# Tuning an antibody Fv against a Brevibacillus tail-collar fiber protein

Target sequence: MAQITTLHARNSYAKALGGDGSFPRVVSLAFGDGGHDPSNVTKDKPIPATQTDLFRRVATLPVEGKSYPADGVVRFSVKLIRDKIPGNAFSEAAIVDDQGKALAIQTFGLKTISPNEEFYYDWEELI

Starting Fv: VH: QVQLQESGPGLVKPSETLSLTCTVSGFSISGYFLHWVRQAPGKGLEWLGVIYDAEDAKYNTPFTSRLTISVDTSKNQFSLKLSSVTAADTAVYYCARERPNAFDHWGQGTLVTVSS VL: EIVLTQSPDFQSVTPKEKVTITCRASQSVDAFLHWYQQKPDQSPKLLIKHAKILESGIPSRFSGSGSGTDFTLTINSLEAEDAATYYCQQTKNLLVTFGQGTKLEIK

Co-folded model of the target and the binder:
């Protein structure tokens, strides 16, 4: 699995710490199917440090759950069923703020959602 | 193995609705992006649209008012309906499966002629 | 809409020569650019996916290069069976487009 914090997020955090802005609020998770290695779908694809969005975003889902499971950790959750992800497979995810911009991006091997499969996808962010 | 097969009438009258079905085997349609593409005689490939579940399709801009793509998961089939056809809609019609993110399997194609 | 423009439209070629076909996108498609071969009266066949990755079963004389807006399909040492029409395709998003095609014929 590869992960980056976007330039948008880093700039936003710097302004908030300096007192010249607020921390961005996560409102959704985005999913895409372009984050795996196309020659080996079980492997993640390197993410350029300057990437601003998923390689191929196919869905953006509102956060359904939020919790603080440990010190400095926030967890965001969405319920995944096959109809919520176009093509029923994904290999990348992002947390997305109220401006629709990605704050962090992860890539991983292609995950397929079976017809009867239902689960929560959890994103934990450690500050 | 993975197979796709187009079927439907080879001749359609002007102003009527062109209706085609793609029957698939070797995979479940519910897990893939499924596309329709056409090719007028002597011309290039023209993408028509895609479907990925029973109610969510996207269409090429010129076809948004005339084209409907639908799926029947119980029959492992997806279908195309193109209304108000003219001679310009005469083409070979292909169905295709998208494996992320390319069309790895195509049907053999079926010629539909629009003529009085 | 992302427009793909291929060059040349037509080329008459001698066996064993190197052939180069180009595809230019009107905006970046990153590496979501694929190449298809279509022989007369046949459906298209996937040759190259993601600009550079040879599809299983395709001869190694085919290769692809490029990213962003400029892409190339190369046939090193053309065989007679390579006479066909070649299409580039982008799938950067779900609104798919094809290039206009390049027809290769054998001299």
């Amino acid at each position: 699995m590869a992960q980056i914090t976007t330039l948008h997020a880093r700039n936003s955090y710097a302004k908030a710490l300096g007192g010249d802005g607020s921390f961005p609020r996560v409102v959704s998770l985005a999913f895409g199917d372009g984050g795996h290695d196309p020659s080996n779908v079980t492997k993640d694809k390197p993410i350029p440090a300057t990437q601003t969005d998923l390689f191929r975003r196919v869905a953006t889902l509102p956060v359904e759950g939020k919790s603080y499971p440990a010190d400095g950790v926030v967890r965001f959750s969405v319920k995944l069923i096959r109809d919520k992800i176009p093509g029923n497979a994904f290999s990348e995810a992002a947390i997305v703020d109220d401006q629709g911009k990605a704050l962090a991006i992860q890539t991983f091997g292609l995950k397929t959602i079976s017809p009867n499969e239902e689960f929560y996808y959890d994103w934990e962010e450690l500050i | 193995q993975v197979q796709l097969q187009e079927s439907g009438p080879g001749l359609v009258k002007p102003s009527e609705t062109l209706s085609l079905t793609c029957t698939v085997s070797g995979f479940s349609i519910s897990g893939y992006f499924l596309h329709w593409v056409r090719q007028a005689p002597g011309k290039g490939l023209e993408w028509l649209g895609v479907i990925y579940d029973a109610e969510d399709a996207k269409y090429n801009t010129p076809f948004t008012s005339r084209l409907t793509i639908s799926v029947d998961t119980s029959k492992n089939q997806f279908s195309l309906k193109l209304s108000s056809v003219t001679a310009a809609d005469t083409a070979v019609y292909y169905c295709a499966r998208e494996r992320p993110n390319a069309f790895d399997h195509w049907g053999q194609g079926t010629l539909v002629t629009v003529s009085s | 809409e992302i427009v793909l423009t291929q060059s040349p439209d037509f080329q008459s070629v001698t066996p064993k020569e190197k052939v180069t076909i180009t595809c230019r996108a009107s905006q970046s498609v990153d590496a979501f650019l694929h190449w298809y071969q279509q022989k007369p009266d046949q459906s298209p066949k996937l040759l190259i996916k993601h600009a550079k990755i040879l599809e299983s079963g395709i001869p190694s004389r085919f290769s692809g290069s490029g990213s962003g807006t400029d892409f190339t399909l190369t046939i090193n040492s053309l065989e007679a069976e390579d006479a066909a029409t070649y299409y580039c395709q982008q799938t950067k998003n779900l609104l798919v487009t094809f290039g206009q095609g390049t027809k290769l014929e054998i001299k």

The site on this tail-collar fiber protein is mostly loops. VH CDR1 and CDR2 meet the target stretch from Arg82 to Asn88, while VH CDR3 and the VL loops meet the surface around Asp33, Pro38, Phe55 and Arg56.

Binder residues carry a VH or VL label, and unlabelled ones belong to the target. Numbering is sequential along each chain. Each variant is compared with the parent, the best design so far. All structures and outcomes are computed, and none is confirmed by experiment.

## VH CDR2, VL CDR2 and VH CDR3

Start with asparagine in place of VH Asp53, which sits near the like charge of Asp83. Predicted engagement falls, and the model cannot place the variant reliably. Removing an apparent repulsion is evidently not enough here.

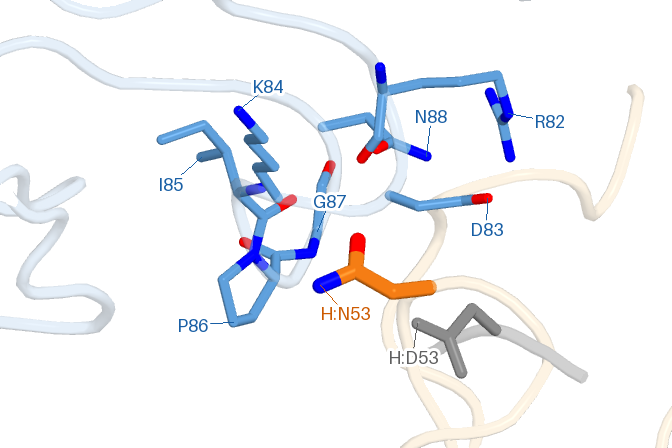
Asparagine (orange) in place of VH Asp53 (gray), overlaid on the parent's pose, with target residues Arg82 to Asn88 in blue. In every panel, a dashed line is a polar contact in that particular model; some don't hold up in repeat predictions, and the text doesn't count them.

Next comes tryptophan in place of VL His50, which rests against Pro38. This variant is predicted to underperform the parent. Its placement is uncertain, so crowding by the larger ring is only a guess.

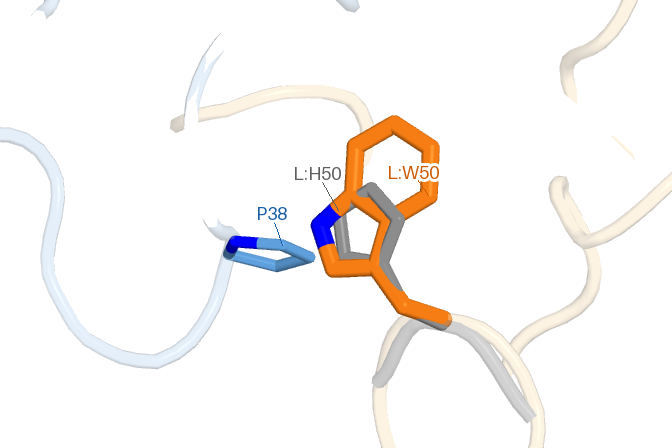
Tryptophan in place of VL His50, overlaid on the parent's pose beside Pro38.

Now asparagine in place of VH Asp53, near Asp83, is paired with leucine in place of VH Pro100, which lies against His36. The pair is a predicted gain for binding and becomes the parent. VH Asn53 holds no consistent contact, and VH Leu100 only grazes His36 and Leu110. Since asparagine alone loses, leucine seems to make the difference in this background, though its sparse contacts don't explain how.

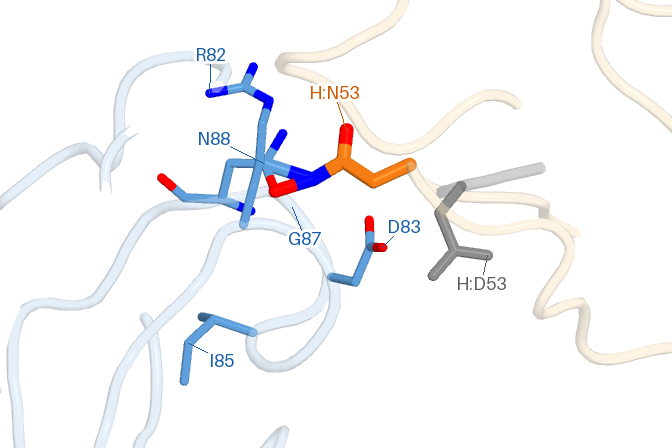
Asparagine in place of VH Asp53, with Asp83, Ile85 and Gly87.

Serine in place of VH Asn53 changes a residue with no fixed partner. Predicted binding hardly moves, so asparagine stays. Serine finds no partner either, which probably explains the tie.

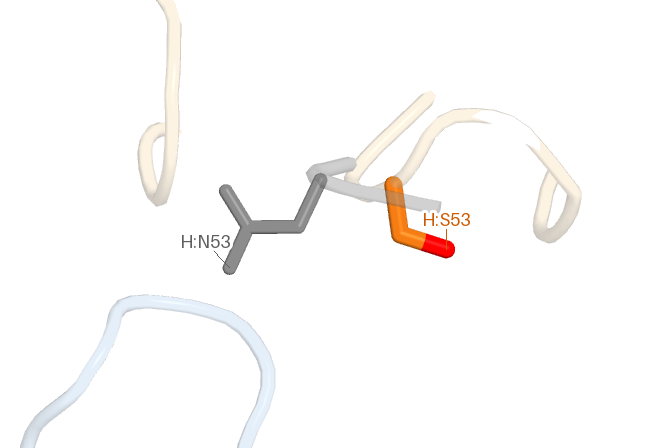
Serine in place of VH Asn53, with the parent overlaid on the variant's pose.

## VH CDR1, with swaps in VL CDR3 and VH CDR2

Glutamine in place of VH Gly31 adds a side chain where glycine brushes Gly87 and Asn88. Per the model, this probably impairs recognition. No dependable arrangement emerges, leaving the cause open.

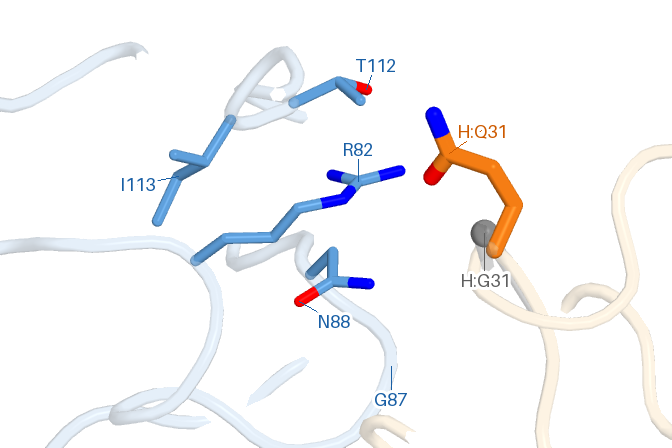
Glutamine in place of VH Gly31, near Arg82, Gly87 and Asn88.

Take arginine in place of VH Phe33 together with histidine in place of VL Lys92. The phenylalanine covers Pro86 and Gly87, and the lysine hydrogen-bonds to the Phe55 backbone. Predicted engagement drops sharply, with no trustworthy pose. Losing either contact could be responsible.

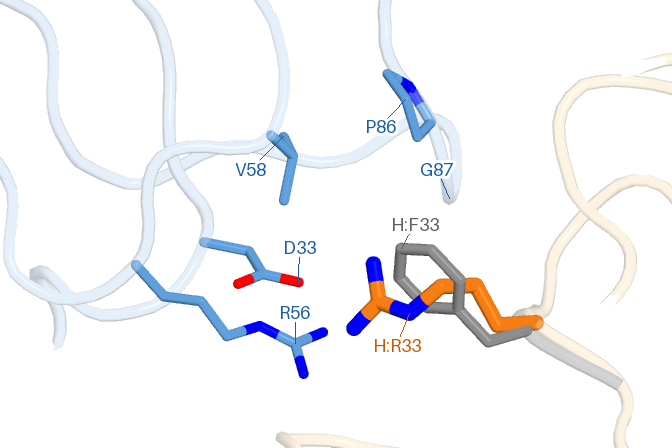
Arginine in place of VH Phe33, overlaid on the parent's pose near Arg56, Pro86 and Gly87.

Aspartate in place of VH Gly31 revisits the light contact with Gly87 and Asn88. The variant outperforms the parent in the prediction and replaces it. VH Asp31 forms a salt bridge with Arg82, while VH Asn53 now settles against Pro86 and hydrogen-bonds to the Ile85 and Gly87 backbones. Given the glutamine result, the benefit likely comes from a short, negative side chain meeting the arginine.

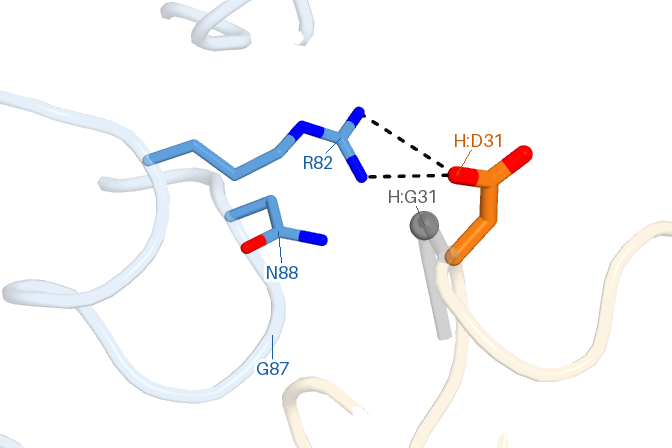
Aspartate in place of VH Gly31, with Arg82, Gly87 and Asn88.

Valine in place of VH Phe33, plus histidine in place of VH Tyr52, alters both rings lying against Pro86. This is a large predicted loss, and the binder's position becomes uncertain. Proline packs well against aromatic faces, which these smaller residues may replace poorly, but the two effects cannot be separated.

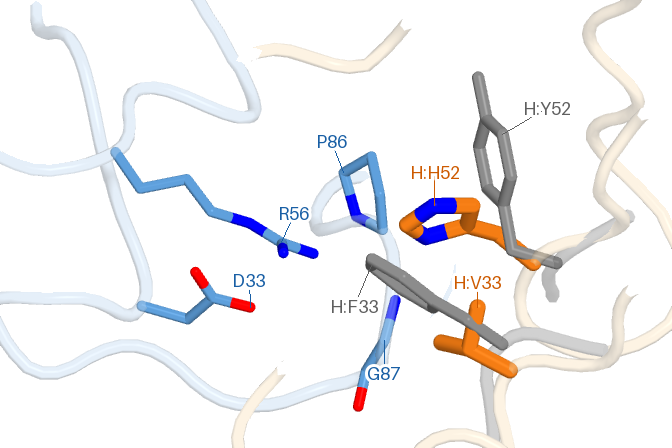
Valine in place of VH Phe33 and histidine in place of VH Tyr52, overlaid on the parent's pose near Pro86 and Gly87.

Another pairing puts proline in place of VH Tyr52 and aspartate in place of VH Asn53. Both old residues touch Pro86, and the asparagine bonds to the backbones of Asp83, Ile85 and Gly87. The pair impairs predicted binding. VH Pro52 still meets Pro86, but VH Asp53 merely skims it, and VL Phe32 loses Arg56. Aspartate lacks asparagine's amide donor, which may explain the missing bonds, although proline could also reshape the loop.

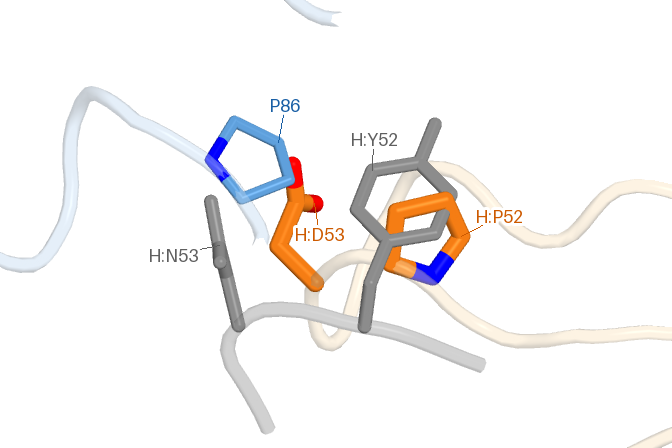
Proline in place of VH Tyr52 and aspartate in place of VH Asn53 beside Pro86, with the parent overlaid on the variant's pose.

## Around Asp33 and Arg56

Histidine in place of VH Asn101 changes a CDR3 residue that hydrogen-bonds to Asp33. Per the model, it probably enhances recognition, and it is carried forward. VH His101 bonds to both the side chain and backbone of Asp33 and lies against Asp33 and Arg56. A ring offering both polar and packing contacts seems to outweigh the loss of a contact that VH Leu100 makes with Val41 in the outgoing parent.

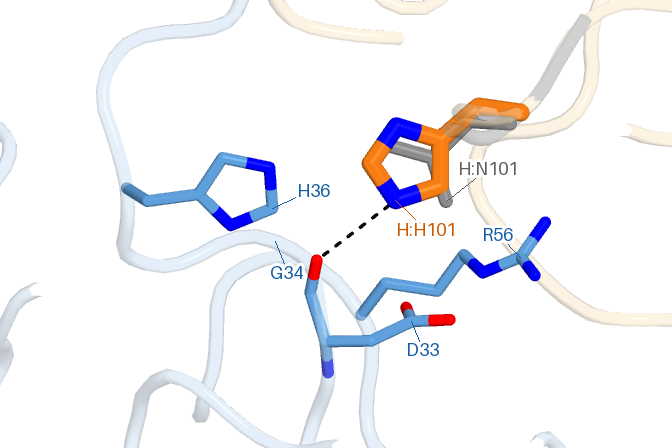
Histidine in place of VH Asn101, with Asp33, Gly34, His36 and Arg56.

Aspartate in place of VL Leu94 puts a charge where leucine just reaches Arg56. Predicted engagement is greatly reduced, and no reliable pose remains. Arg56 already pairs with VH Glu98, so another acid may pay for shedding water and gain little.

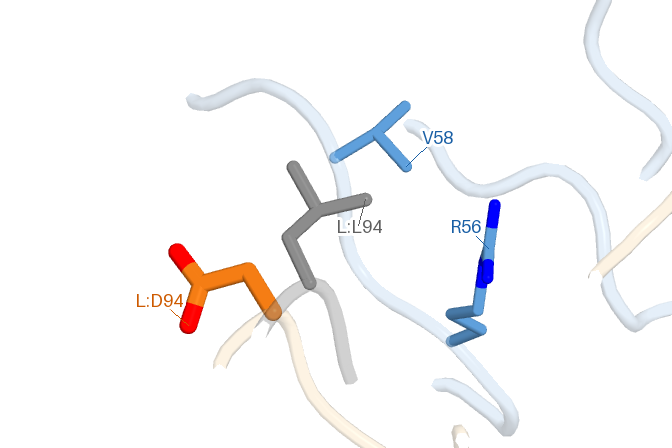
Aspartate in place of VL Leu94, overlaid on the parent's pose near Arg56 and Val58.

Tryptophan in place of VL Phe32 enlarges the CDR1 ring seated on Gly34, Phe55 and Arg56. The modelled variant underperforms the parent. Tryptophan keeps Gly34 but trades the other two for His36 and Pro38. VL Ile53 loses Pro38, and VH His101 no longer packs against Asp33. The bulkier ring seems to disturb the fit, despite new contacts from VH Phe33 to Arg56 and Val58.

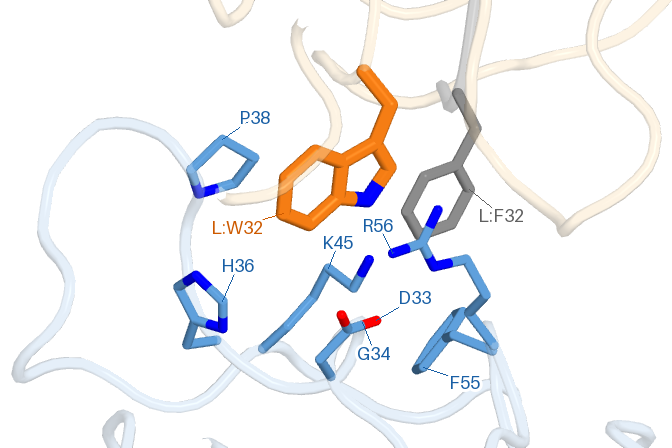
Tryptophan in place of VL Phe32, among Gly34, His36, Pro38, Phe55 and Arg56.

## Across the VH loops

Histidine in place of VH Ser30 changes a residue whose backbone hydrogen-bonds to Asn88. The swap is a predicted gain and joins the parent. VH His30 instead leans on Arg82 and Asp83 and hydrogen-bonds to Asp83. VH Asn53 also packs against Asp83, and VH Leu100 regains Val41. The ring's longer reach probably lets it secure this end of the target loop.

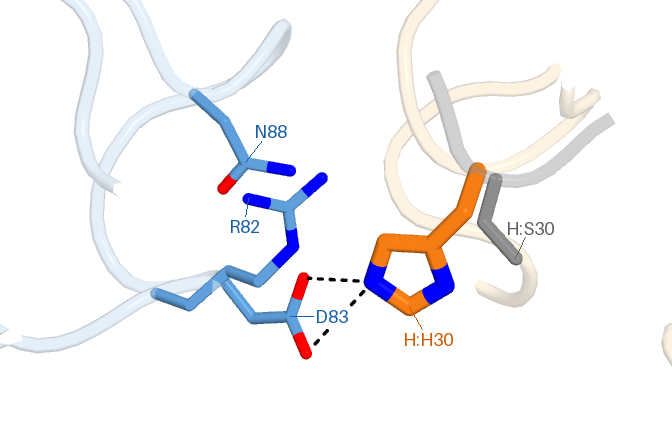
Histidine in place of VH Ser30, with Arg82, Asp83 and Asn88.

Leucine in place of VH His101 removes the ring that bonds to Asp33 and touches Arg56. It severely impairs predicted binding, leaving the pose unresolved. Asparagine and histidine can both donate a side-chain hydrogen bond here and leucine cannot, which suggests that Asp33 needs a polar partner.

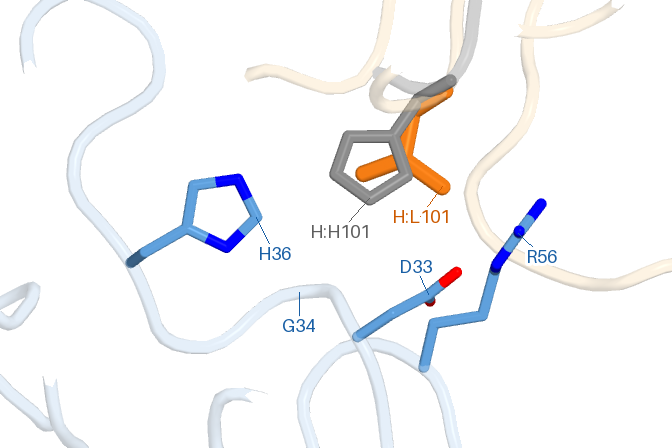
Leucine in place of VH His101, near Asp33 and Arg56.

Consider valine in place of VH Ile29, which has no regular target contact, with serine in place of VH Asn53, which grips the backbones of Asp83, Ile85 and Gly87. Per the model, the pair probably impairs recognition. Neither new residue holds a contact, and VH His30 loses its bond to Asp83. Serine ties earlier, when asparagine has no partners, but may be too short to replace it now. The valine could also contribute.

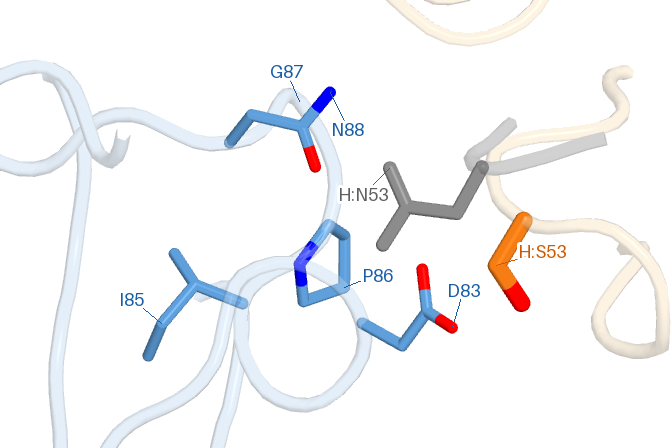
Serine in place of VH Asn53, with Asp83, Ile85, Pro86 and Gly87.

Asparagine in place of VH Tyr52 changes one of the rings against Pro86. Predicted engagement falls far below the parent's. VH Asn52 still touches Pro86, but VH His30 and VH Asn53 lose their hydrogen bonds to Asp83. The tyrosine therefore seems to help position its neighbours as well as cover the proline.

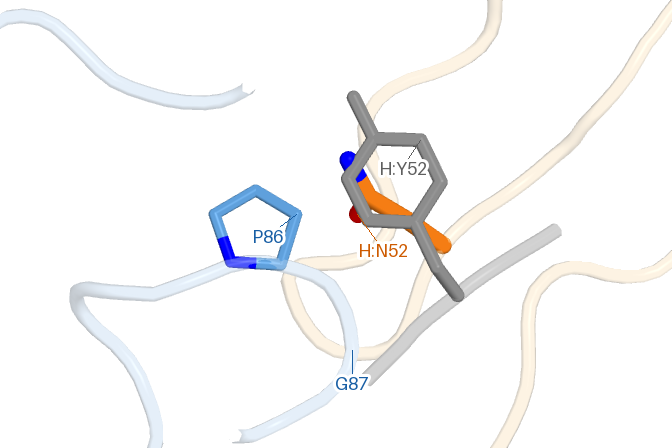
Asparagine in place of VH Tyr52, beside Pro86 and Gly87.

## The whole interface

The best design overall: VH: QVQLQESGPGLVKPSETLSLTCTVSGFSIHDYFLHWVRQAPGKGLEWLGVIYNAEDAKYNTPFTSRLTISVDTSKNQFSLKLSSVTAADTAVYYCARERLHAFDHWGQGTLVTVSS VL: EIVLTQSPDFQSVTPKEKVTITCRASQSVDAFLHWYQQKPDQSPKLLIKHAKILESGIPSRFSGSGSGTDFTLTINSLEAEDAATYYCQQTKNLLVTFGQGTKLEIK

It carries VH His30, VH Asp31, VH Asn53, VH Leu100 and VH His101, with VL unchanged. Its interface is confidently modelled and is predicted to be far better than the starting one.

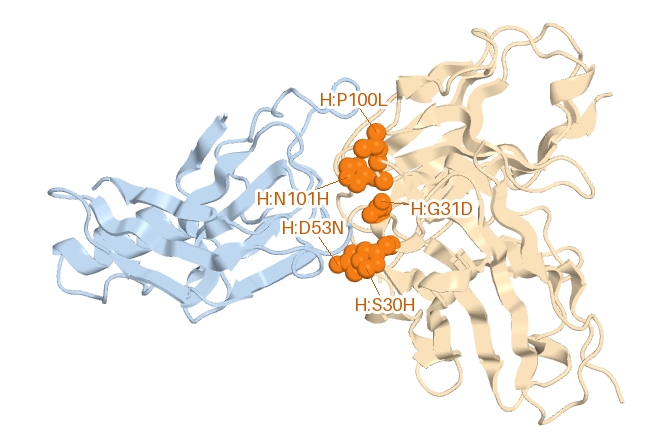
The final complex, with the target pale blue, the binder pale orange and the changed side chains as orange spheres.

Along the Arg82 to Gly87 loop, the predictions favor a hydrogen-bonding ring at VH 30 for Asp83 and a short acid at VH 31 for Arg82. They also favor aromatics at VH 33 and VH 52 over Pro86, and an amide at VH 53 for the target backbone.

Around Asp33 and Arg56, they favor a polar ring at VH 101, leucine at VH 100 and phenylalanine at VL 32. VL His50 and VL Ile53 cover Pro38, VH Glu98 and VL Thr91 hold Arg56, and VL Lys92 bonds to Phe55, although of these five only VL His50 is varied alone.

The predictions argue against tryptophan at VL 32 or VL 50, glutamine at VH 31, an acid at VL 94, leucine at VH 101, and shrinking the rings over Pro86.